The target is an excisionase family DNA binding protein from Micrococcaceae: MRFMRLDDVAEELGVTVSLVRNLVKTGELPAIQVGGRGMWRVEREDFEQYIQRQREAAQAAAAKYREENDVELDA

The starting binder is a nanobody (VHH): EVQLVESGGGLVQPGGSLTLSCAASGFSIWNHDMAWYRQAPGKKRELVALITIVNFTDYMDSVKGRFTISRDNAKNSVYLQMNSLRAEDTAVYYCAAGNDDIGFRSWGQGTLVTVSS

Backbone model:
């Protein structure tokens, strides 16, 4: 399917729809609003590109964590 | 108090499997990257596996295809499934939490994995 609803995205990522809405709000996941209120759609191609960017970001985070010293968790 | 508590280590034969668990308390893991590190005697600590807040993973080369990191935000826990274990996997394994904005991590006491005949 060319367009995905946010709950389809959440299911594929294994996360909550609330988290996906935040990704759309911040612009991390490109989406269009159709019709009226809160009807968001994500193109399949944009989602696949997002997936590739997240794969690369995980690798970059891992590289950062491999070179660091101990750090305390600050709540 | 913020804590990460590792468990599930033990003695296992080469080729065996273990599942490590990390229970977090004092904070919620849902918005943190989570990781497993290990340290063998006489060696520096190394990052074994990482899982992001959107469930993307990265693994050190020597464990790819053998280890799987996962998270369960509802149980506030992180897991490491270790298959096809080798003697070189012998180490104390530590759980850690990250935050890109703050750049912090937390370490528990770890859990010892020994792979020996």
């Amino acid at each position: 399917m060319r367009f995905m609803r946010l709950d389809d995205v959440a299911e594929e990522l294994g996360v909550t729809v609330s988290l996906v809405r935040n990704l759309v709000k911040t612009g991390e996941l490109p989406a269009i609003q159709v019709g009226g209120r809160g009807m968001w759609r994500v193109e399949r191609e944009d989602f696949e590109q997002y997936i590739q960017r997240q794969r690369e970001a995980a690798q970059a985070a891992a590289a950062k964590y491999r070179e660091e010293n101990d750090v305390e968790l600050d709540a | 108090e913020v804590q990460l508590v590792e468990s599930g280590g033990g003695l296992v034969q080469p080729g065996g499997s273990l599942t490590l668990s990390c229970a977090a308390s004092g904070f919620s893991i849902w918005n943190h990257d989570m990781a497993w590190y290990r340290q063998a005697p006489g060696k520096k600590r190394e990052l074994v596996a990482l899982i992001t807040i959107v469930n993307f993973t990265d693994y050190m080369d020597s464990v790819k295809g053998r280890f799987t990191i996962s998270r369960d935000n509802a149980k506030n826990s992180v897991y490491l499934q270790m298959n096809s274990l080798r003697a070189e996997d012998t180490a104390v394994y530590y759980c850690a939490a990250g935050n890109d904005d703050i750049g912090f991590r937390s370490w528990g006491q770890g859990t010892l994995v020994t792979v020996s005949s």

The site is mostly helical. Binder T52, V54, F56 and D58, all in CDR2, lie along target residues Q54 to R66, while binder L47 and L50 cover target A61, A62, Y65 and R66. Binder N55 hydrogen bonds to the target backbone at L13 and the adjoining loop residue G14. Numbering runs sequentially along each chain.

All structures and binding outcomes here are computed predictions, not measurements. Each candidate is compared with the parent sequence, meaning the best design so far, and its swaps carry forward only where stated.

## Candidate 1: T52N

Does T52N make the binder less effective?

Prediction: No, about equally effective. In CDR2, threonine rests against target A58, whereas asparagine hydrogen bonds to target Q54. Binder L50 takes up the contact with A58, which may even out the trade.

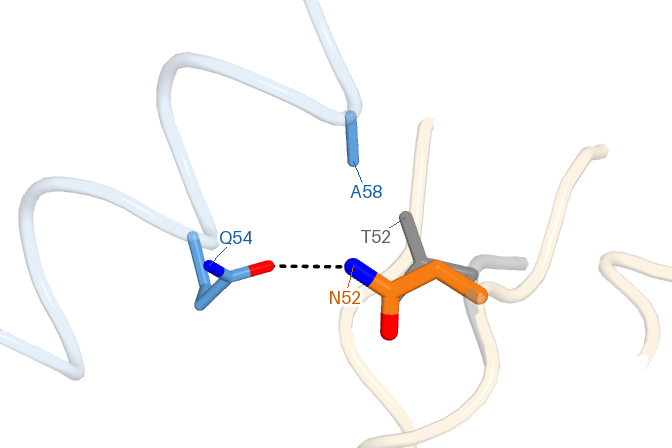
T52N beside target Q54 and A58, with the old side chain gray, the new one orange and target residues blue. Throughout, dashed lines are the polar contacts of just the one model drawn; the text follows the consensus of the predictions, so the two can differ.

## Candidate 2: R105T

Is it true that R105T leaves binding unaffected?

Prediction: No, binding drops sharply. This CDR3 arginine only grazes target E72 and L73, and the threonine variant cannot be placed reliably. Such light contacts do not explain the loss.

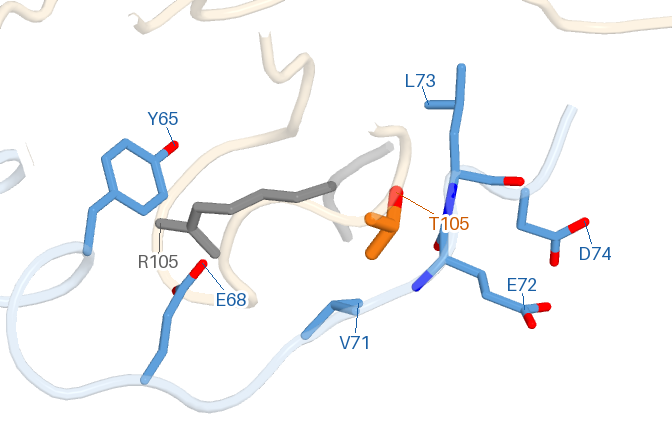
R105T laid onto the parent's pose, near target Y65, E68, E72 and L73.

## Candidate 3: R105L

What does R105L do to affinity?

Prediction: It leaves it about unchanged. Leucine makes no lasting target contact, so arginine's brush with target E72 and L73 seems dispensable here. Threonine's branching near the backbone may suit the loop less well than either.

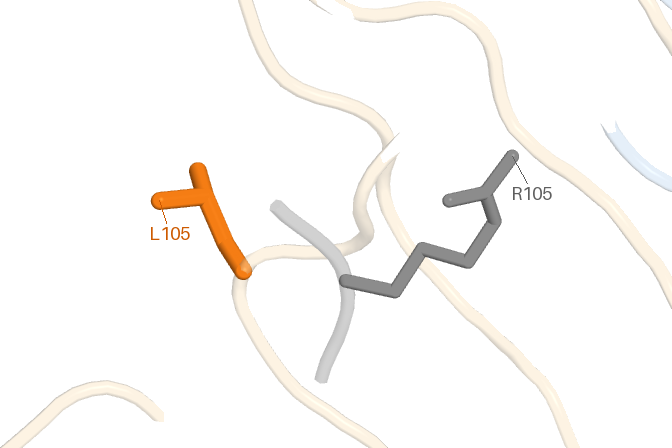
R105L with the old binder laid onto the new pose and no target residue close enough to draw.

## Candidate 4: Y59W and F104R

Does the variant with Y59W and F104R outperform the parent sequence?

Prediction: No, it underperforms. Binder Y59 in CDR2 and F104 in CDR3 skim target R66 and L73, respectively. The variant has no dependable pose, and neither swap can be singled out.

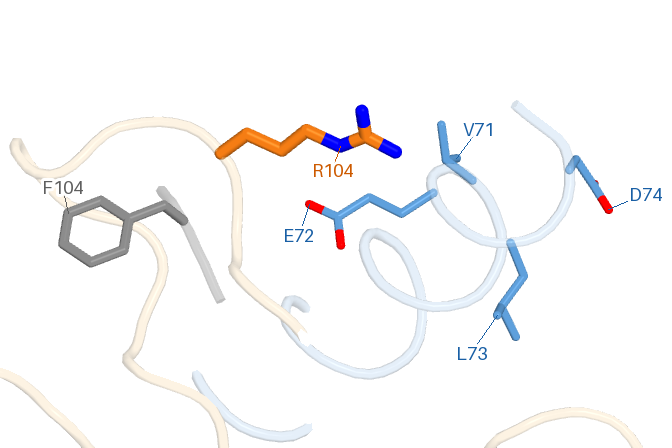
F104R near target V71, E72, L73 and D74.

## Candidate 5: N55F and R105V

Do N55F and R105V make a tighter or a looser binder?

Prediction: Much looser. No reliable pose emerges. Phenylalanine's side chain cannot replace the hydrogen bonds from binder N55 to the backbone of target L13 and G14, and valine at 105 branches as threonine does. Either could contribute.

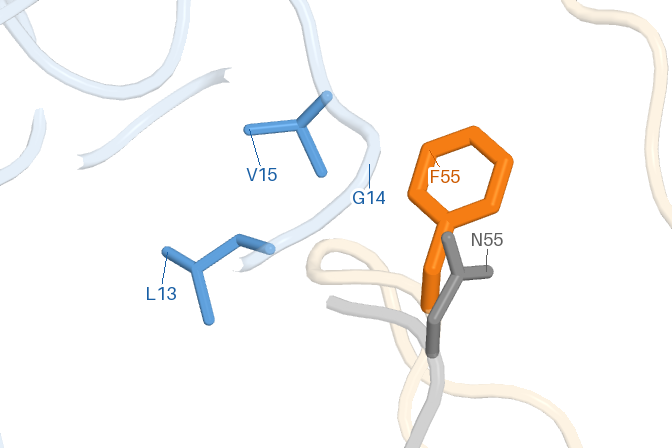
N55F beside target L13, G14 and V15.

## Candidate 6: D33N and D58V

Do D33N and D58V render the binder less effective?

Prediction: No, more effective. At binder position 58, valine gives up a salt bridge with target R66 but adds target A58 to its contacts with Q59 and A62. A small nonpolar group plausibly suits this alanine surface.

In CDR1, D33 grazes target Y65 while N33 has no stable contact, and binder L50 also loses Y65. The credit cannot be divided, and both swaps carry forward.

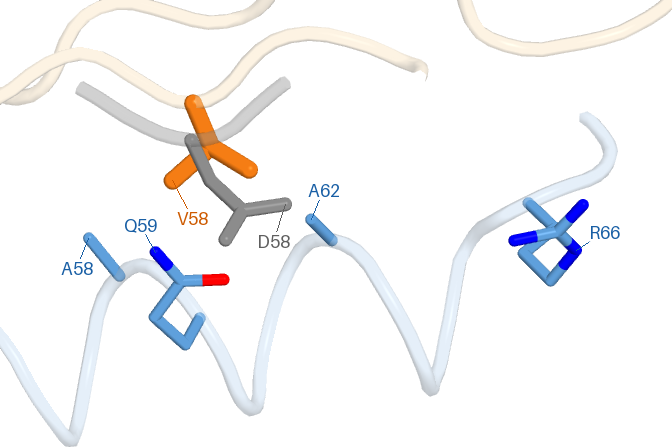
D58V among target A58, Q59, A62 and R66.

## Candidate 7: F56I

Is binding unaffected by F56I?

Prediction: No, binding rises. Isoleucine keeps this CDR2 position against target Q54 and R55 but releases I51, while binder V54 gains target L13. The smaller side chain may let the loop settle more comfortably. F56I joins the parent sequence.

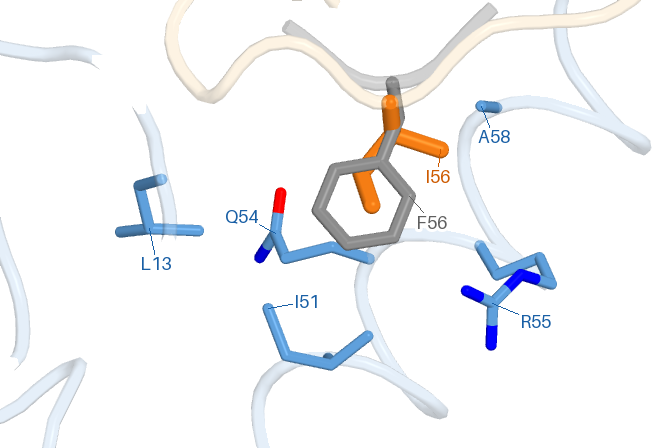
F56I with target L13, I51, Q54, R55 and A58.

## Candidate 8: G98L

What does G98L do to affinity?

Prediction: It raises it greatly. Glycine in CDR3 offers the target no lasting contact, whereas leucine lies against target Y65, probably giving the aromatic ring a nonpolar partner.

The pose shifts as well. Binder N33 now hydrogen bonds to Y65, and framework K44 forms a salt bridge with target D70 and meets target L73, although binder V54 leaves target L13. G98L carries forward.

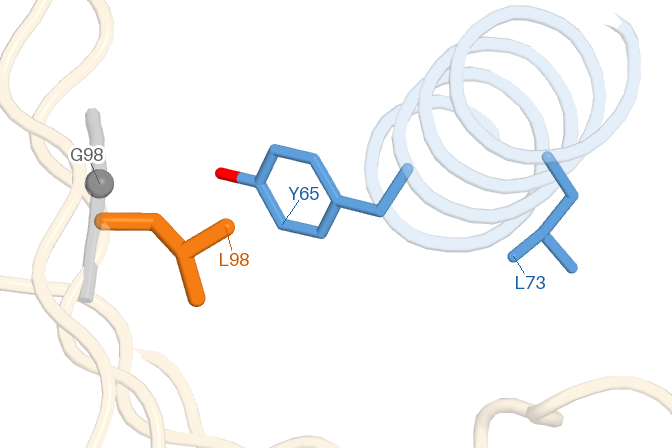
G98L with target Y65 and L73.

## Candidate 9: I56H and V58F

Does the variant with I56H and V58F bind better than the parent sequence?

Prediction: No, far worse. Binder I56 and V58 together cover target Q54, R55, A58, Q59 and A62, and the variant cannot be positioned with confidence. Histidine's polarity, phenylalanine's bulk or both may spoil the fit against the helix.

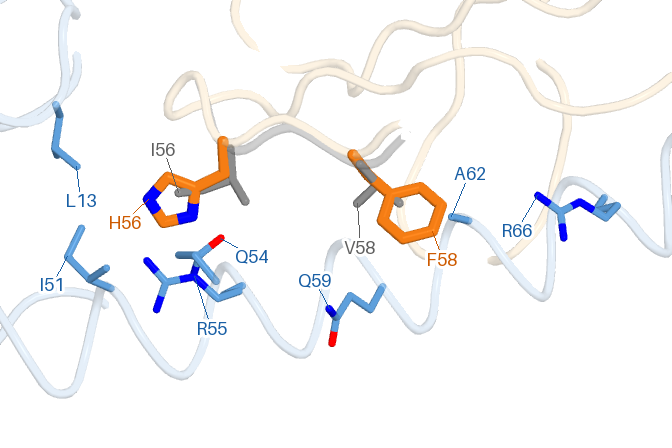
I56H and V58F near target Q54, R55, Q59 and A62.

## Candidate 10: I53W and L98I

Is the binder tighter or looser with I53W and L98I?

Prediction: Neither; affinity roughly matches the parent's. In CDR2, I53 skims target V15 and L19, while tryptophan rests on L19 and L23. Isoleucine at binder position 98 retains target Y65. The added contact brings no net gain, though the swaps could offset each other.

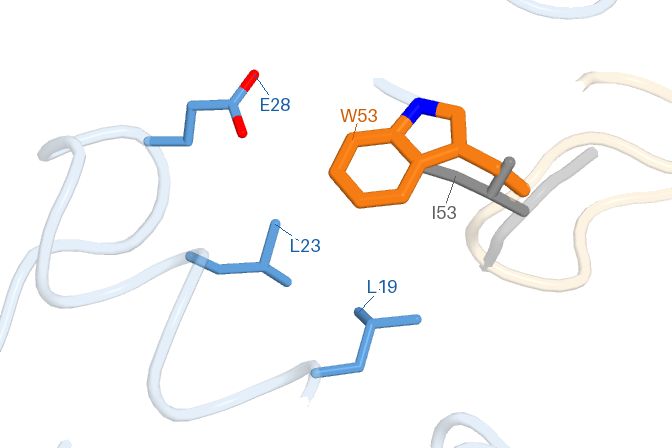
I53W beside target L19, L23 and E28.

## Candidate 11: L50I

Does L50I make the binder less effective?

Prediction: Yes, far less effective. This CDR2 leucine spans target A61, A62 and Y65, but isoleucine reaches only the alanines. The pose moves, separating binder N33, Y37 and K44 from target Y65, N69 and D70, respectively. The two side chains are the same size, so shape appears to matter.

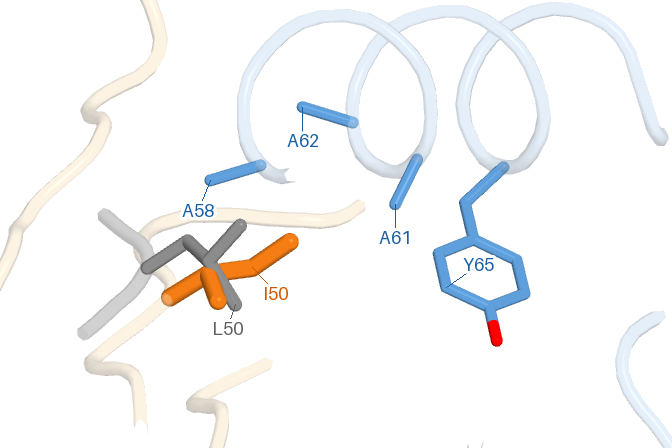
L50I facing target A58, A61, A62 and Y65.

## Candidate 12: L50A and I56L

Is it true that L50A and I56L leave binding unaffected?

Prediction: No, binding falls steeply. Alanine loses the hold of binder L50 on target A61, A62 and Y65, while leucine at 56 trades target A58 for I51. The binder shifts, and its Y37 and R45 meet Y65 as the N33 hydrogen bond disappears. Shortening L50 is a plausible cause, but I56L is not tested alone.

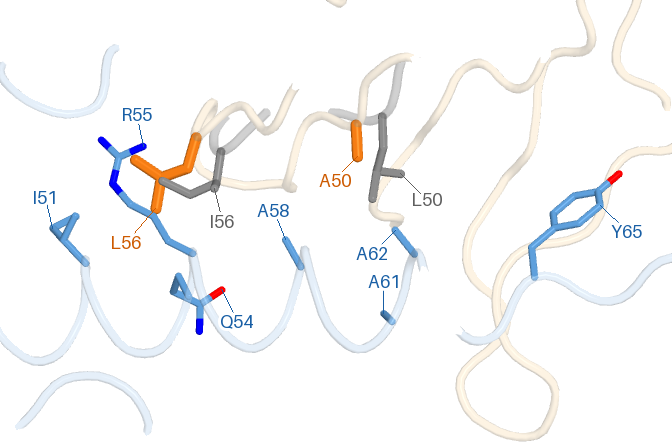
L50A and I56L along target I51, Q54, R55, A61, A62 and Y65.

## Candidate 13: V58L

What happens to affinity with V58L?

Prediction: It drops greatly. Leucine keeps valine's contacts with target A58 and Q59 but loses A62. The pose changes, breaking hydrogen bonds from binder N33 to target Y65 and from the backbone of binder R45 to target N69. The longer side chain may lever the binder out of place.

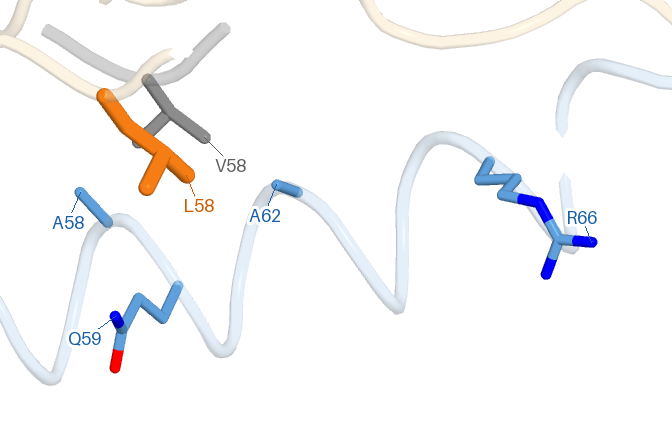
V58L among target A58, Q59, A62 and R66.

## Candidate 14: V54S

Does the V54S variant outperform the parent sequence?

Prediction: No, it underperforms. Valine in CDR2 presses against target Q54, whereas serine only brushes target L13, V15, Y50 and Q54. It is probably too small and polar to fill the space as well.

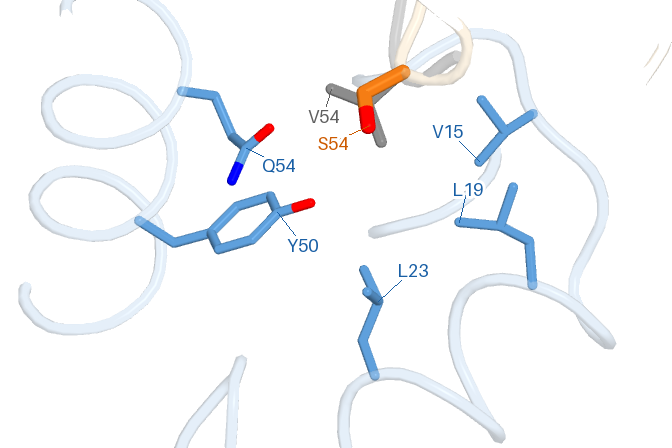
V54S near target V15, Y50 and Q54.

## Candidate 15: N33D

Relative to the parent sequence, is the N33D variant tighter or looser?

Prediction: Much looser. Restoring aspartate removes the CDR1 hydrogen bond to target Y65, along with framework contacts to target N69, D70 and L73. The two side chains are similar in shape, which suggests that this pose needs the neutral amide.

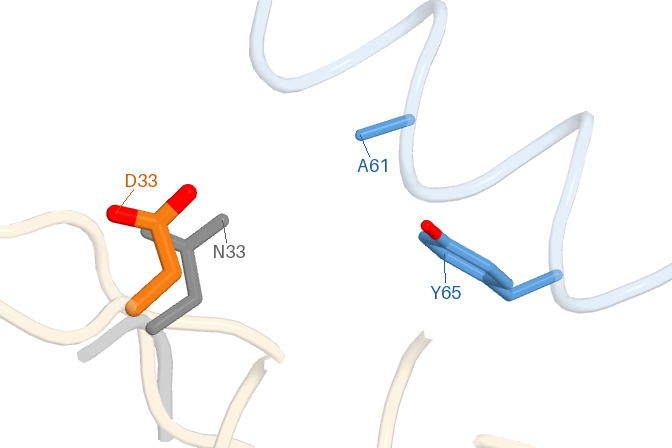
N33D beside target A61 and Y65.

## Candidate 16: L98M

Does L98M render the binder less effective?

Prediction: No, about equally effective. Methionine lies against target Y65 as leucine does, suggesting some freedom in nonpolar shape here. Binder D100 no longer sits close to the similarly charged target E68, with no evident net benefit.

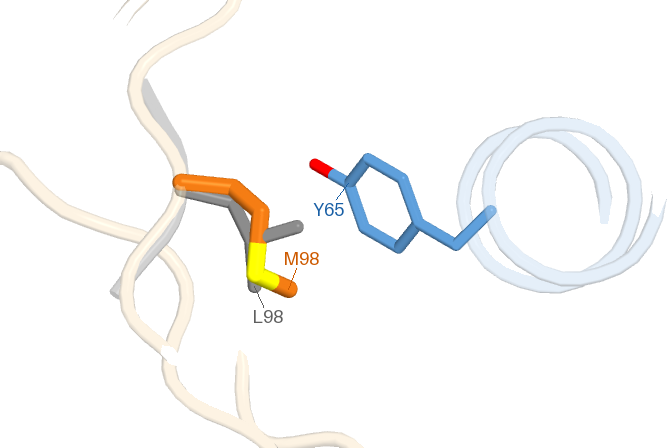
L98M against target Y65.

## Candidate 17: L50W

Would L50W leave binding unaffected?

Prediction: No, binding drops heavily. Tryptophan keeps target A61 and Y65 but loses A62. In the altered pose, binder N33 lets go of Y65, and binder K44 of target D70 and L73. The ring is probably too bulky for this spot.

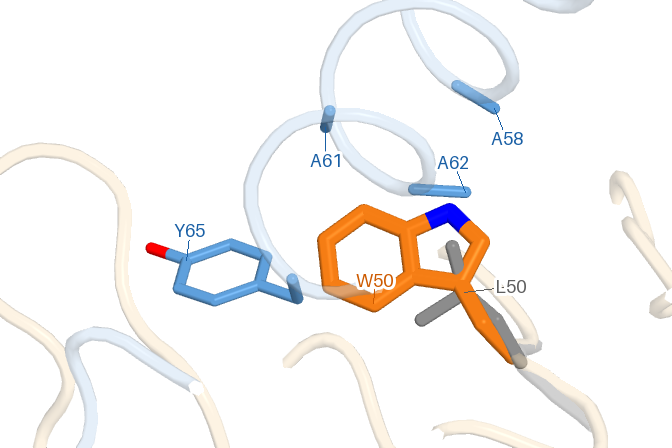
L50W facing target A58, A61, A62 and Y65.

## Candidate 18: D100T

What does D100T do to affinity?

Prediction: It lowers it greatly. This CDR3 aspartate forms a salt bridge with target K64 and both hydrogen bonds to and leans on target Y65. Threonine hardly reaches either, and framework contacts to target N69, E72 and L73 are lost too. Aspartate's interactions apparently outweigh any repulsion from nearby target E68.

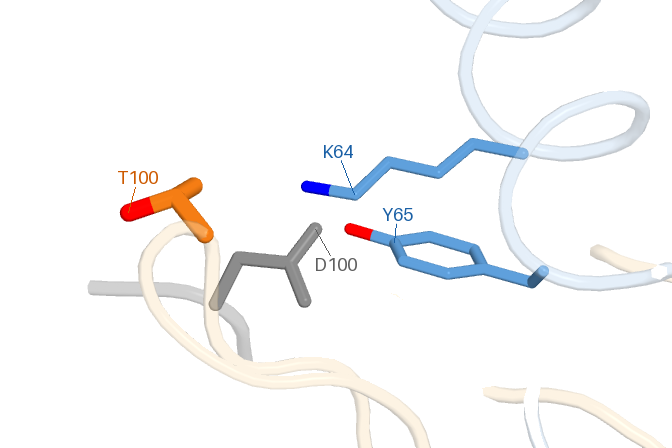
D100T beside target K64 and Y65.

## Candidate 19: V58L and R105N

Does the variant with V58L and R105N outperform the parent sequence?

Prediction: No, it falls far short. Leucine again loses target A62 as the pose shifts. In the current parent, binder R105 forms a salt bridge with target E68 despite lying near target K64, whereas asparagine only grazes target Y65. V58L alone causes a large predicted loss, so the effect of R105N remains unclear.

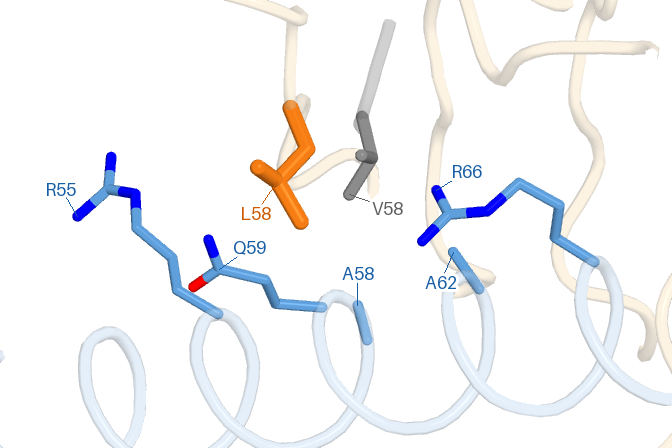
V58L with target R55, A58, Q59, A62 and R66.

## What this target wants

The best design is candidate 8, which carries D33N, F56I, D58V and G98L and is predicted to bind far better than the start: EVQLVESGGGLVQPGGSLTLSCAASGFSIWNHNMAWYRQAPGKKRELVALITIVNITVYMDSVKGRFTISRDNAKNSVYLQMNSLRAEDTAVYYCAALNDDIGFRSWGQGTLVTVSS

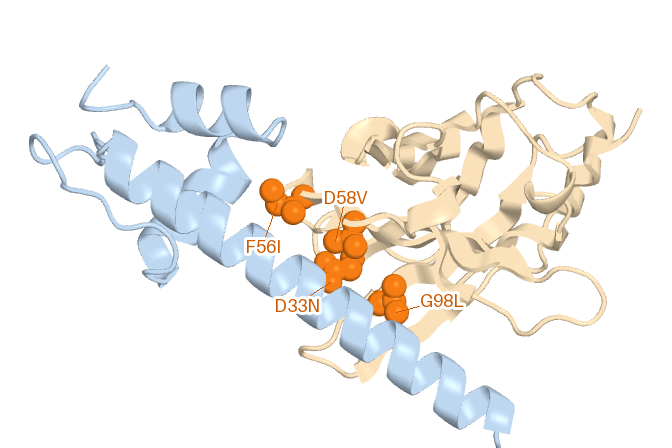
The final complex, with the target pale blue, the binder pale orange and side chains that differ from the start as orange spheres.

The predictions favor surrounding target Y65. On the binder, that means a neutral amide at 33, leucine at 50, aspartate at 100 to reach target K64 as well, and a nonpolar side chain at 98. Leucine and methionine both serve there, as does isoleucine when paired with I53W.

Along the target helix from Q54 to A62, they favor compact nonpolar binder residues: valine at 54 and 58, and isoleucine at 56. The modelled interface is completed by binder N55 on the target backbone, R105 against target E68, and framework Y37, K44, R45 and L47, although the framework residues are never varied.

The swaps to avoid, by these predictions, are those that reshape binder L50, enlarge V58, put serine at 54, add negative charge at 33 or remove it at 100. Threonine at 105 is also disfavored in the starting design. Being nonpolar is not enough at 50 or 58, where even a small change of shape shifts the modelled pose and costs distant contacts.